# Side-chain edits in a minibinder against a leucine-rich repeat protein

The target is a leucine-rich repeat domain-containing protein from Bacteroidota, possibly a single domain of it.

Target sequence: MEKYKVDYSDFANFKGITIDFDYLEEGLDYAQKNNIKNVFVRSEKDEKRVVNFDFLEKRDFIQTFHWIVSLSKKSDVTGIYHLSKLKDFRWKVSNNFDFDLSFFPLLENINIGYDTKIYGWEMLHQLKRLLLSGVKTDNLTFLENTISLQYLRIIGASFTSIEGLENCVNLKTLFLQRCTALTKLKPTILHLYNLEQLNLEACRKVNIEELKGIDIKYISVI

Starting binder: KFTEEEVEEQLQIFKEEFPDYAKHFDEEDLEYLRRLVRASSSPEHFLQLGNIHLEDFAENKIGY

This is the structural model for those sequences.
């Protein structure tokens, strides 16, 4: 694997710089020197790292921060708060860490695993795209103030209703995968008058007959 | 509703539209895409579903 690679091609999976964790500082120095604001950090090694994110102290140029390197619980993630211009956050680690999202008011895109230690959702007025995995809440009321949301994807959840989304009137795509306890869908959907696409995958308790007559351009049930 | 012949036609059109992805599709990917065609109401609808699959594929299969 290369130490780091810049790719902005039309077919790039990540448009920015992809950095091997073992060459993190070298890759970040290159990104900063070349004004590359989109940073993705990964590792080929399948091991948990102890990381102090204070390495971000002088890296506030970063607007996209994707991190998929597994972290030991001994890691200090508070240095992520140095990213005052953060717009796009992808966080896939093997442990749960506290995050106050209110420190990132410019966030437009989030892809993370849900945890009760993540809060401040109500302050994300610019949030347009959200992917959450492993949602263990009873409903979605924690999202009731994310009124700019246009795309919501949930992968794995225990809730019985999507109550909370009624004010997310800009929502155009709702994709629910493995929401296996979900039964109450229609009451909330009827508030989402801009919804263009509804995708249900492995939502075993949703009554398909309930979807008849709903004015949504694209409905997919798998 | 697509016939099985039309399902294969839509899959072929999709592969030709995204050749850099399609060269990496295995049988599991192809069968999932067939399920997406069968779940769609039109070629335009399938393209929307297929693009979501490309995002997953990029994340899980080719280095995103």
């Amino acid at each position: 694997m290369e130490k780091y690679k810049v790719d902005y091609s039309d077919f790039a999976n990540f448009k920015g710089i992809t950095i091997d964790f073992d060459y993190l500082e070298e890759g970040l120095d290159y990104a900063q020197k070349n004004n590359i604001k989109n940073v993705f950090v990964r590792s080929e090694k399948d091991e948990k790292r102890v990381v102090n994110f204070d390495f971000l102290e002088k890296r506030d140029f970063i607007q996209t921060f994707h991190w998929i390197v597994s972290l030991s619980k001994k890691s200090d993630v508070t240095g992520i708060y140095h990213l005052s211009k953060l717009k796009d956050f992808r966080w896939k680690v093997s442990n749960n860490f506290d995050f106050d999202l209110s420190f990132f008011p410019l966030l437009e895109n989030i892809n993370i695993g849900y945890d009760t230690k993540i809060y401040g959702w109500e302050m994300l007025h610019q949030l347009k795209r959200l992917l959450l995995s492993g949602v263990k809440t009873d409903n979605l009321t924690f999202l009731e103030n994310t009124i700019s949301l246009q795309y919501l994807r949930i992968i794995g959840a225990s809730f019985t209703s999507i109550e909370g989304l009624e004010n997310c009137v800009n929502l155009k795509t709702l994709f629910l995968q493995r929401c296996t306890a979900l039964t109450k869908l229609k009451p909330t959907i009827l508030h989402l008058y801009n919804l263009e696409q509804l995708n249900l995958e492995a939502c075993r308790k949703v009554n398909i007959e309930e979807l008849k007559g709903i004015d949504i351009k694209y409905i997919s049930v798998i | 509703k697509f016939t099985e012949e039309e399902v294969e036609e839509q899959l072929q059109i999709f592969k030709e539209e995204f050749p850099d992805y399609a060269k990496h599709f295995d049988e599991e990917d192809l069968e999932y895409l067939r399920r997406l065609v069968r779940a769609s109401s039109s070629p335009e609808h399938f393209l929307q579903l297929g693009n979501i699959h490309l995002e997953d594929f990029a994340e899980n299969k080719i280095g995103y």

All structures and effects on binding reported here come from computation, not experiment.

## Contacts along the binder's helices

Trial 1 makes Q48L in helix 4, where Gln48 rests against the target's Tyr218. The edit is expected to strengthen the complex greatly, and the variant becomes the incumbent. Leu48 keeps the contact, and its nonpolar side chain probably suits the aromatic ring better than an amide does.

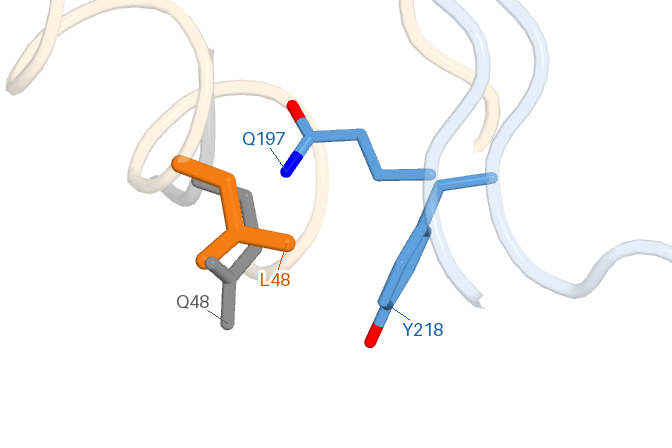
Q48L beside Gln197 and Tyr218, with the old side chain in gray, the new one in orange and target residues in blue. In every panel, a dashed line is a polar contact in that particular model; only those that persist from model to model count as bonds in the text.

Trial 2 tests E17K in helix 1, where Glu17 has no lasting target contact. The variant shows essentially unchanged predicted binding and is not kept. Lys17 also stays clear of the target, which may be why the charge reversal matters little.

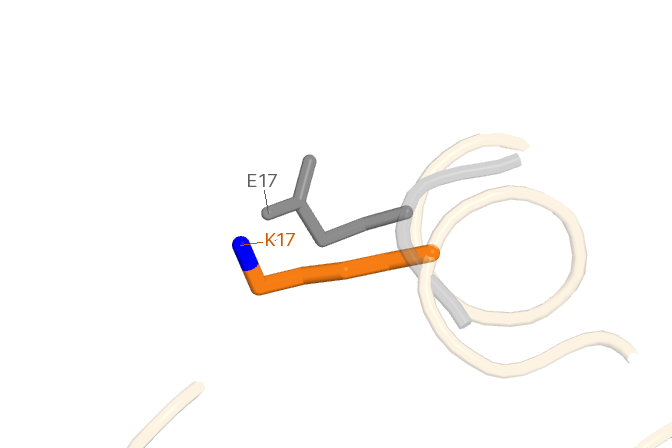
E17K, with no target residue near enough to draw.

Trial 3, Y21E, replaces a helix 2 tyrosine that hydrogen-bonds to the target's Asn13. The binder's modelled hold is weaker, so Tyr21 stays. Glu21 instead meets the target's Phe11 and Ala12, bonding to the latter's backbone. The binder shifts, gaining contacts elsewhere while its Ala58 and Tyr64 leave Asn13. Tyrosine may therefore help seat the binder against this loop.

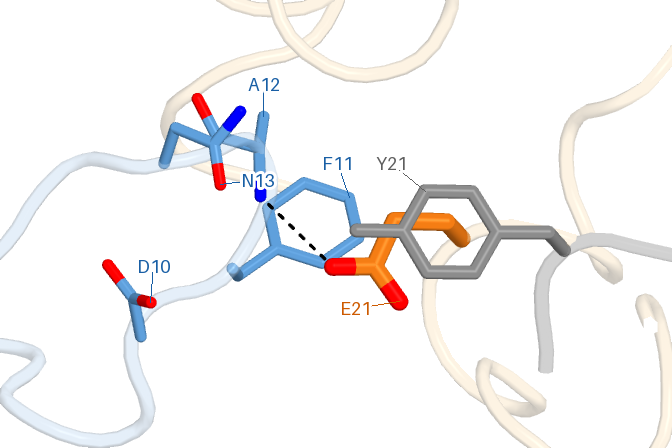
Y21E with the target's Asp10, Phe11, Ala12 and Asn13.

Trial 4 makes L36F in helix 3, where Leu36 grazes the target's Ile222. This is expected to weaken the complex severely, and it is dropped. No reliable binding arrangement emerges, so new contacts cannot be assigned. The larger ring may simply not fit.

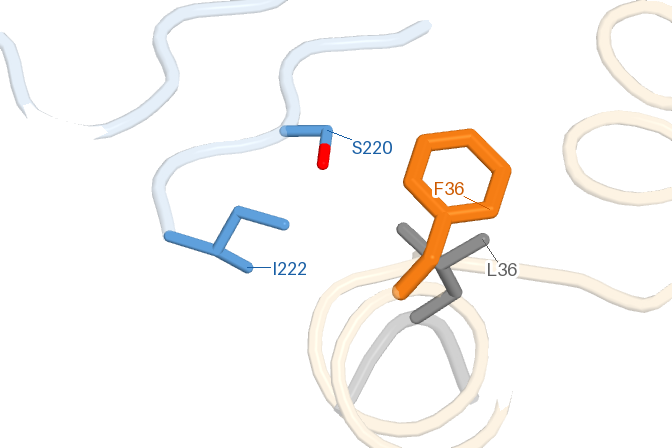
L36F near the target's Ser220 and Ile222.

## The binder's C-terminal end and helices 1 and 2

Trial 5 tests I62L at the end of helix 4, where Ile62 lightly brushes the target's Arg42. The variant shows better predicted binding and becomes the incumbent. Leu62 lies against the target's Phe11, a plausible hydrophobic gain. Nearby contacts also rearrange: the binder's Glu55 engages Asn13 as Ala58 and Tyr64 release it, and Tyr21 moves its hydrogen bond to the target's Ala12 backbone.

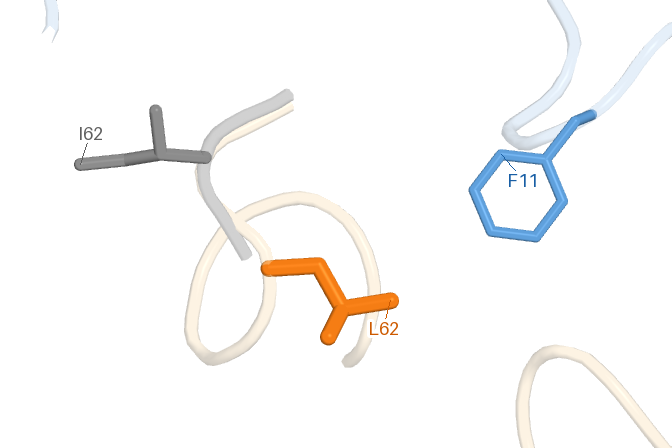
I62L beside the target's Phe11, with the old binder overlaid on the new pose.

Trial 6, D20E, lengthens a helix 2 residue that touches the target's Phe11. The computed hold is about the same, and the incumbent stands. Glu20 retains both charge and contact, so the extra methylene apparently adds little.

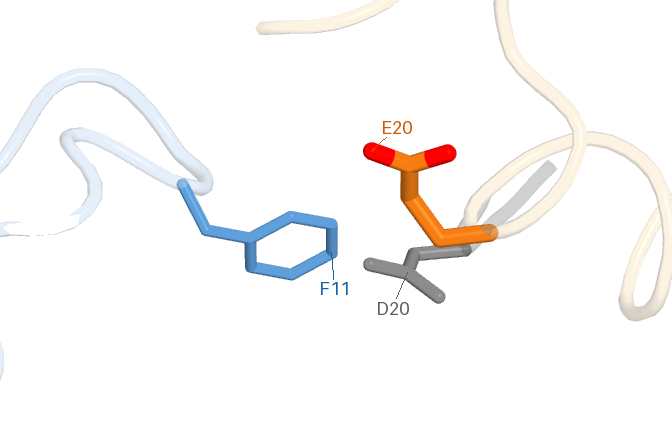
D20E beside the target's Phe11.

Trial 7 combines E17K+F57V, in helices 1 and 4, at positions with no persistent target contact. The pair is expected to strengthen the complex, and both edits enter the incumbent. Neither new residue reaches the target, but the binder's Tyr64 settles onto Asn13 and Phe14. Tyr21 leaves Phe11 and Ala12 to regain its bond to Asn13, while Glu55 loses its own. The effect is probably indirect. E17K alone did little in an earlier background, but F57V is not tested separately, so credit remains uncertain.

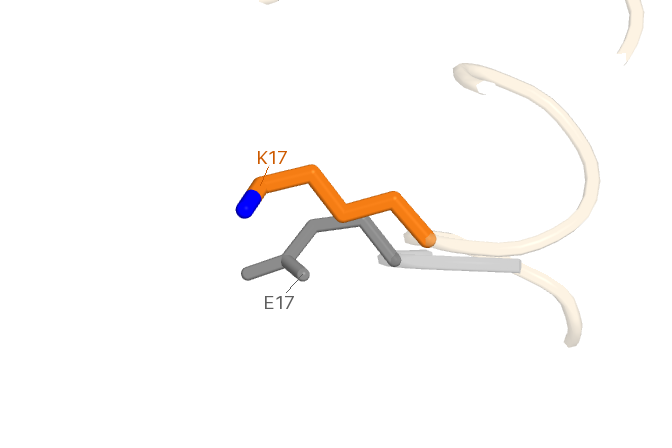
The E17K edit of the pair, with no target residue within drawing range.

Trial 8 makes D56Q+G63Y. Asp56 in helix 4 forms a salt bridge with the target's Arg153, and Gly63 in the terminal loop bonds through its backbone to the target's Arg42. The variant shows far poorer predicted binding and is discarded. Gln56 keeps only a hydrogen bond to Arg153. Tyr63 bonds to the Asn13 backbone and covers Asn13, Phe14 and Phe40, while the binder's Tyr64 loses Asn13 and Phe14. Either the lost charge pair or competition between the tyrosines could be responsible.

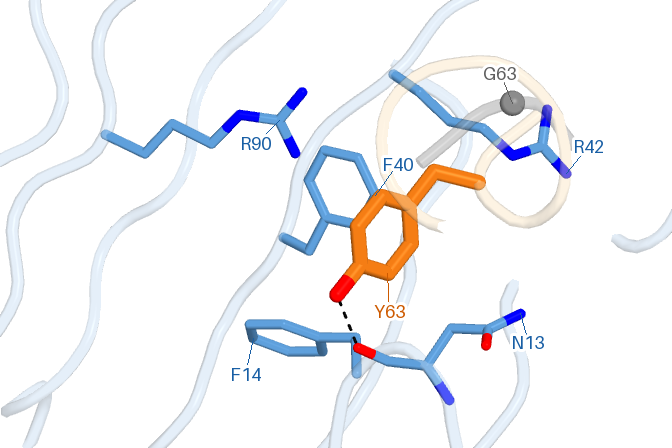
The G63Y edit of the pair, with the target's Asn13, Phe14, Phe40, Arg42 and Arg90.

Trial 9 tests D20E+H24Y in helix 2, where neither original residue now contacts the target consistently. The modelled hold is essentially unchanged, and neither edit is kept. Both replacements remain off the interface. The binder's Tyr21 packs closer to Asn13 and Gly63 loses its bond to Arg42, with no evident net effect.

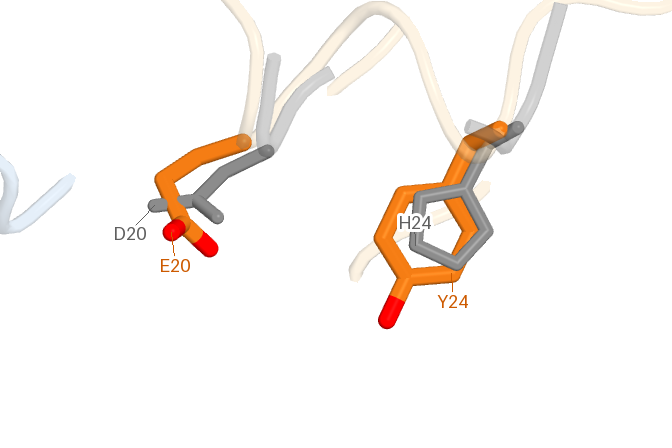
D20E+H24Y, with no target residue close enough to show.

## Contacts near the target's Arg90 and C-terminal strand

Trial 10, E44Q+E59N, removes negative charges from helix 4. Glu44 only skims the target's Tyr218, whereas Glu59 forms a salt bridge with the target's Arg90. The pair is expected to weaken the complex and is rejected. Gln44 packs against Tyr218, and Asn59 touches Arg90 without the ionic pairing. Lost charge is a plausible cause, but this trial cannot say at which position.

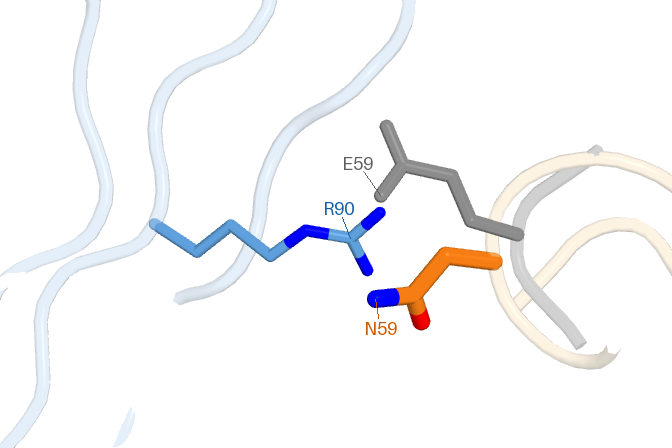
The E59N edit of the pair, beside the target's Arg90.

Trial 11 makes R35Q in helix 3, where Arg35 has marginal contact with the target's Ile222. The variant shows about the same predicted binding, so Arg35 remains. Gln35 is equally peripheral. The binder's Leu36 and Ala39 take over from Tyr32 against Ile222, apparently an even exchange.

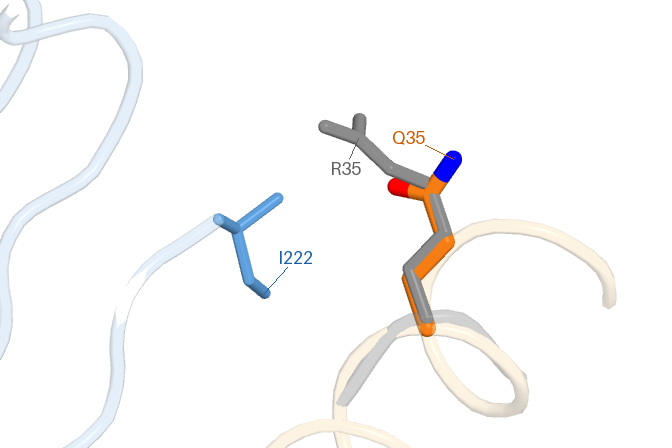
R35Q near the target's Ile222.

Trial 12 tests Y64R. The terminal Tyr64 lies against the target's Asn13, Phe14 and Phe40, and its backbone bonds to Arg90. The computed hold is weaker, and the edit is dropped. Arg64 makes only glancing contact with the target's Arg42 and Ile68. It probably sacrifices aromatic packing, and its positive charge may suit this arginine-rich surface poorly.

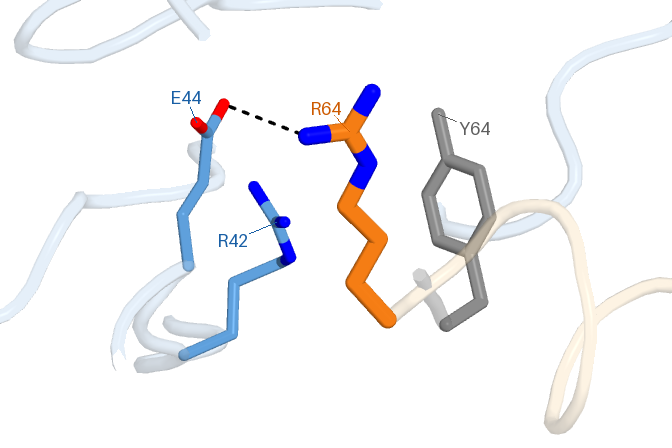
Y64R near the target's Arg42 and Glu44, with the old binder overlaid on the new pose.

## The target-facing side of helix 4

Trial 13, L48I, alters the leucine that now contacts the target's Gln197 and Tyr218. The edit is expected to leave the complex about as stable, and Leu48 is retained. Ile48 keeps only Tyr218, suggesting that nonpolar contact with this ring matters more than exact branching.

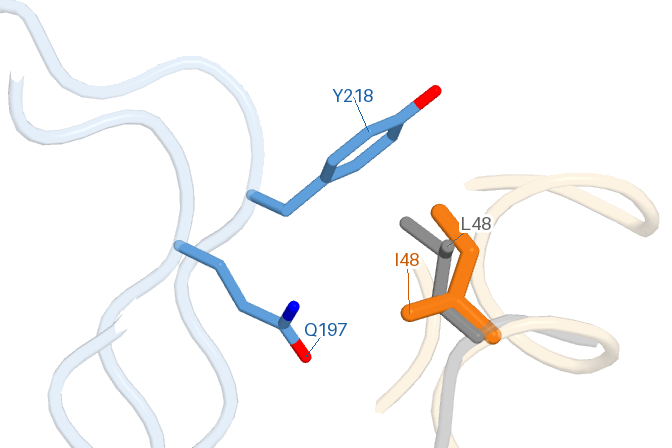
L48I with the target's Gln197 and Tyr218.

Trial 14 makes I52T, where Ile52 sits against the target's Phe175. The variant shows little change in predicted binding and is not adopted. Thr52 still reaches Phe175, so a smaller β-branched side chain appears sufficient.

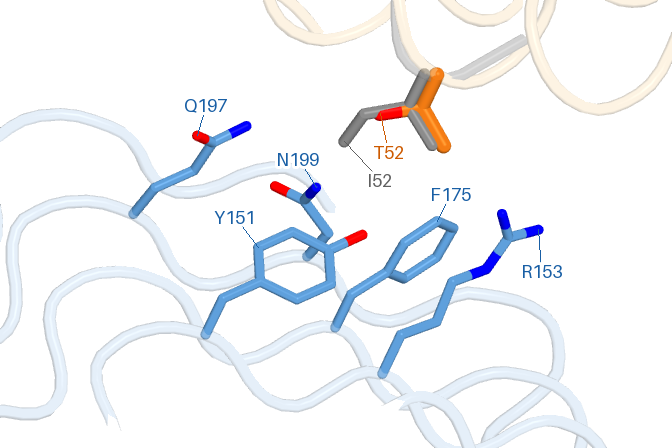
I52T among the target's Tyr151, Arg153, Phe175, Gln197 and Asn199.

Trial 15 tests E59S, again at the salt bridge with the target's Arg90. The modelled hold is about the same, and Glu59 stays. Ser59 hydrogen-bonds to Arg90, so a charge here seems dispensable. This points toward E44Q as the liability in trial 10, although asparagine need not behave like serine.

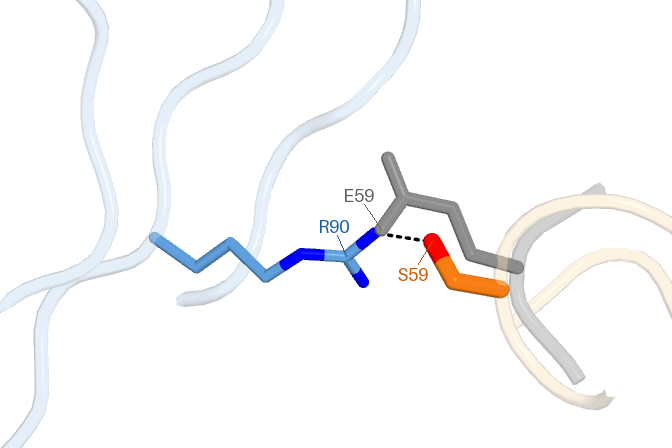
E59S beside the target's Arg90.

Trial 16, E44M, replaces the glutamate at the fringe of the target's Tyr218. The edit is expected to weaken the complex sharply and is rejected. Met44 is just as marginal. The binder's His45 loses the target's Ile219, but that also happens harmlessly in trials 13 and 14, so the contacts do not explain the drop. Both variants lacking Glu44 fare worse, suggesting a role for its charge.

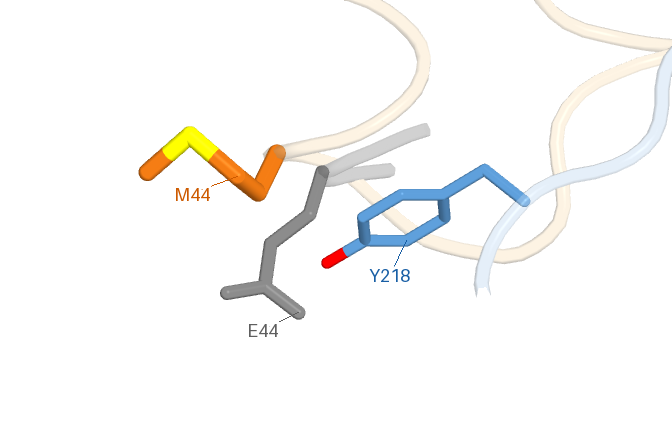
E44M near the target's Tyr218.

## The interface as a whole

The best design carries E17K+Q48L+F57V+I62L. It is predicted to bind far better than the starting binder, with a confidently modelled interface.

Final binder: KFTEEEVEEQLQIFKEKFPDYAKHFDEEDLEYLRRLVRASSSPEHFLLLGNIHLEDVAENKLGY

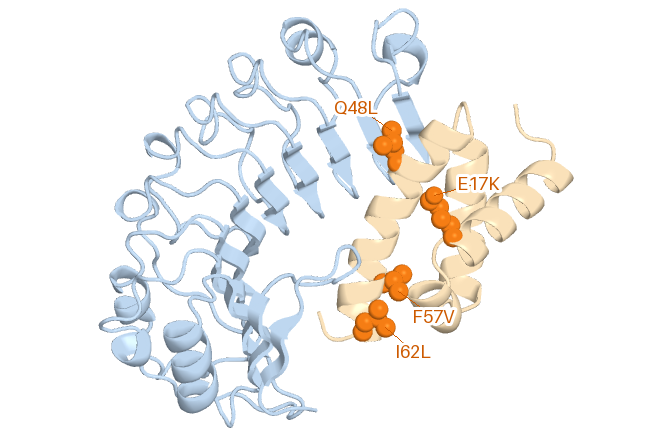
The final complex, with the target in pale blue, the binder in pale orange and side chains that differ from the start as orange spheres.

The predictions favor a binder that lays helix 4 across the target's strands, with leucine or isoleucine at position 48 against the target's Tyr218. They also favor tyrosines at binder positions 21 and 64, facing the target's Asn13 and its Phe14–Phe40 patch respectively. Leucine is preferred to isoleucine at position 62, and Lys17 with Val57 appears to help indirectly.

Binder position 52 accepts isoleucine or threonine against Phe175, and position 59 accepts glutamate or serine against Arg90. The binder's Tyr32 bonds to the target's Glu201, and His45 and Leu49 lie along its C-terminal strand, though these positions are untested.

The predictions argue against phenylalanine at binder position 36, glutamate at 21, arginine at 64 and replacement of Glu44. They also favor keeping Asp56, paired with the target's Arg153, and Gly63, although those two are only tested together.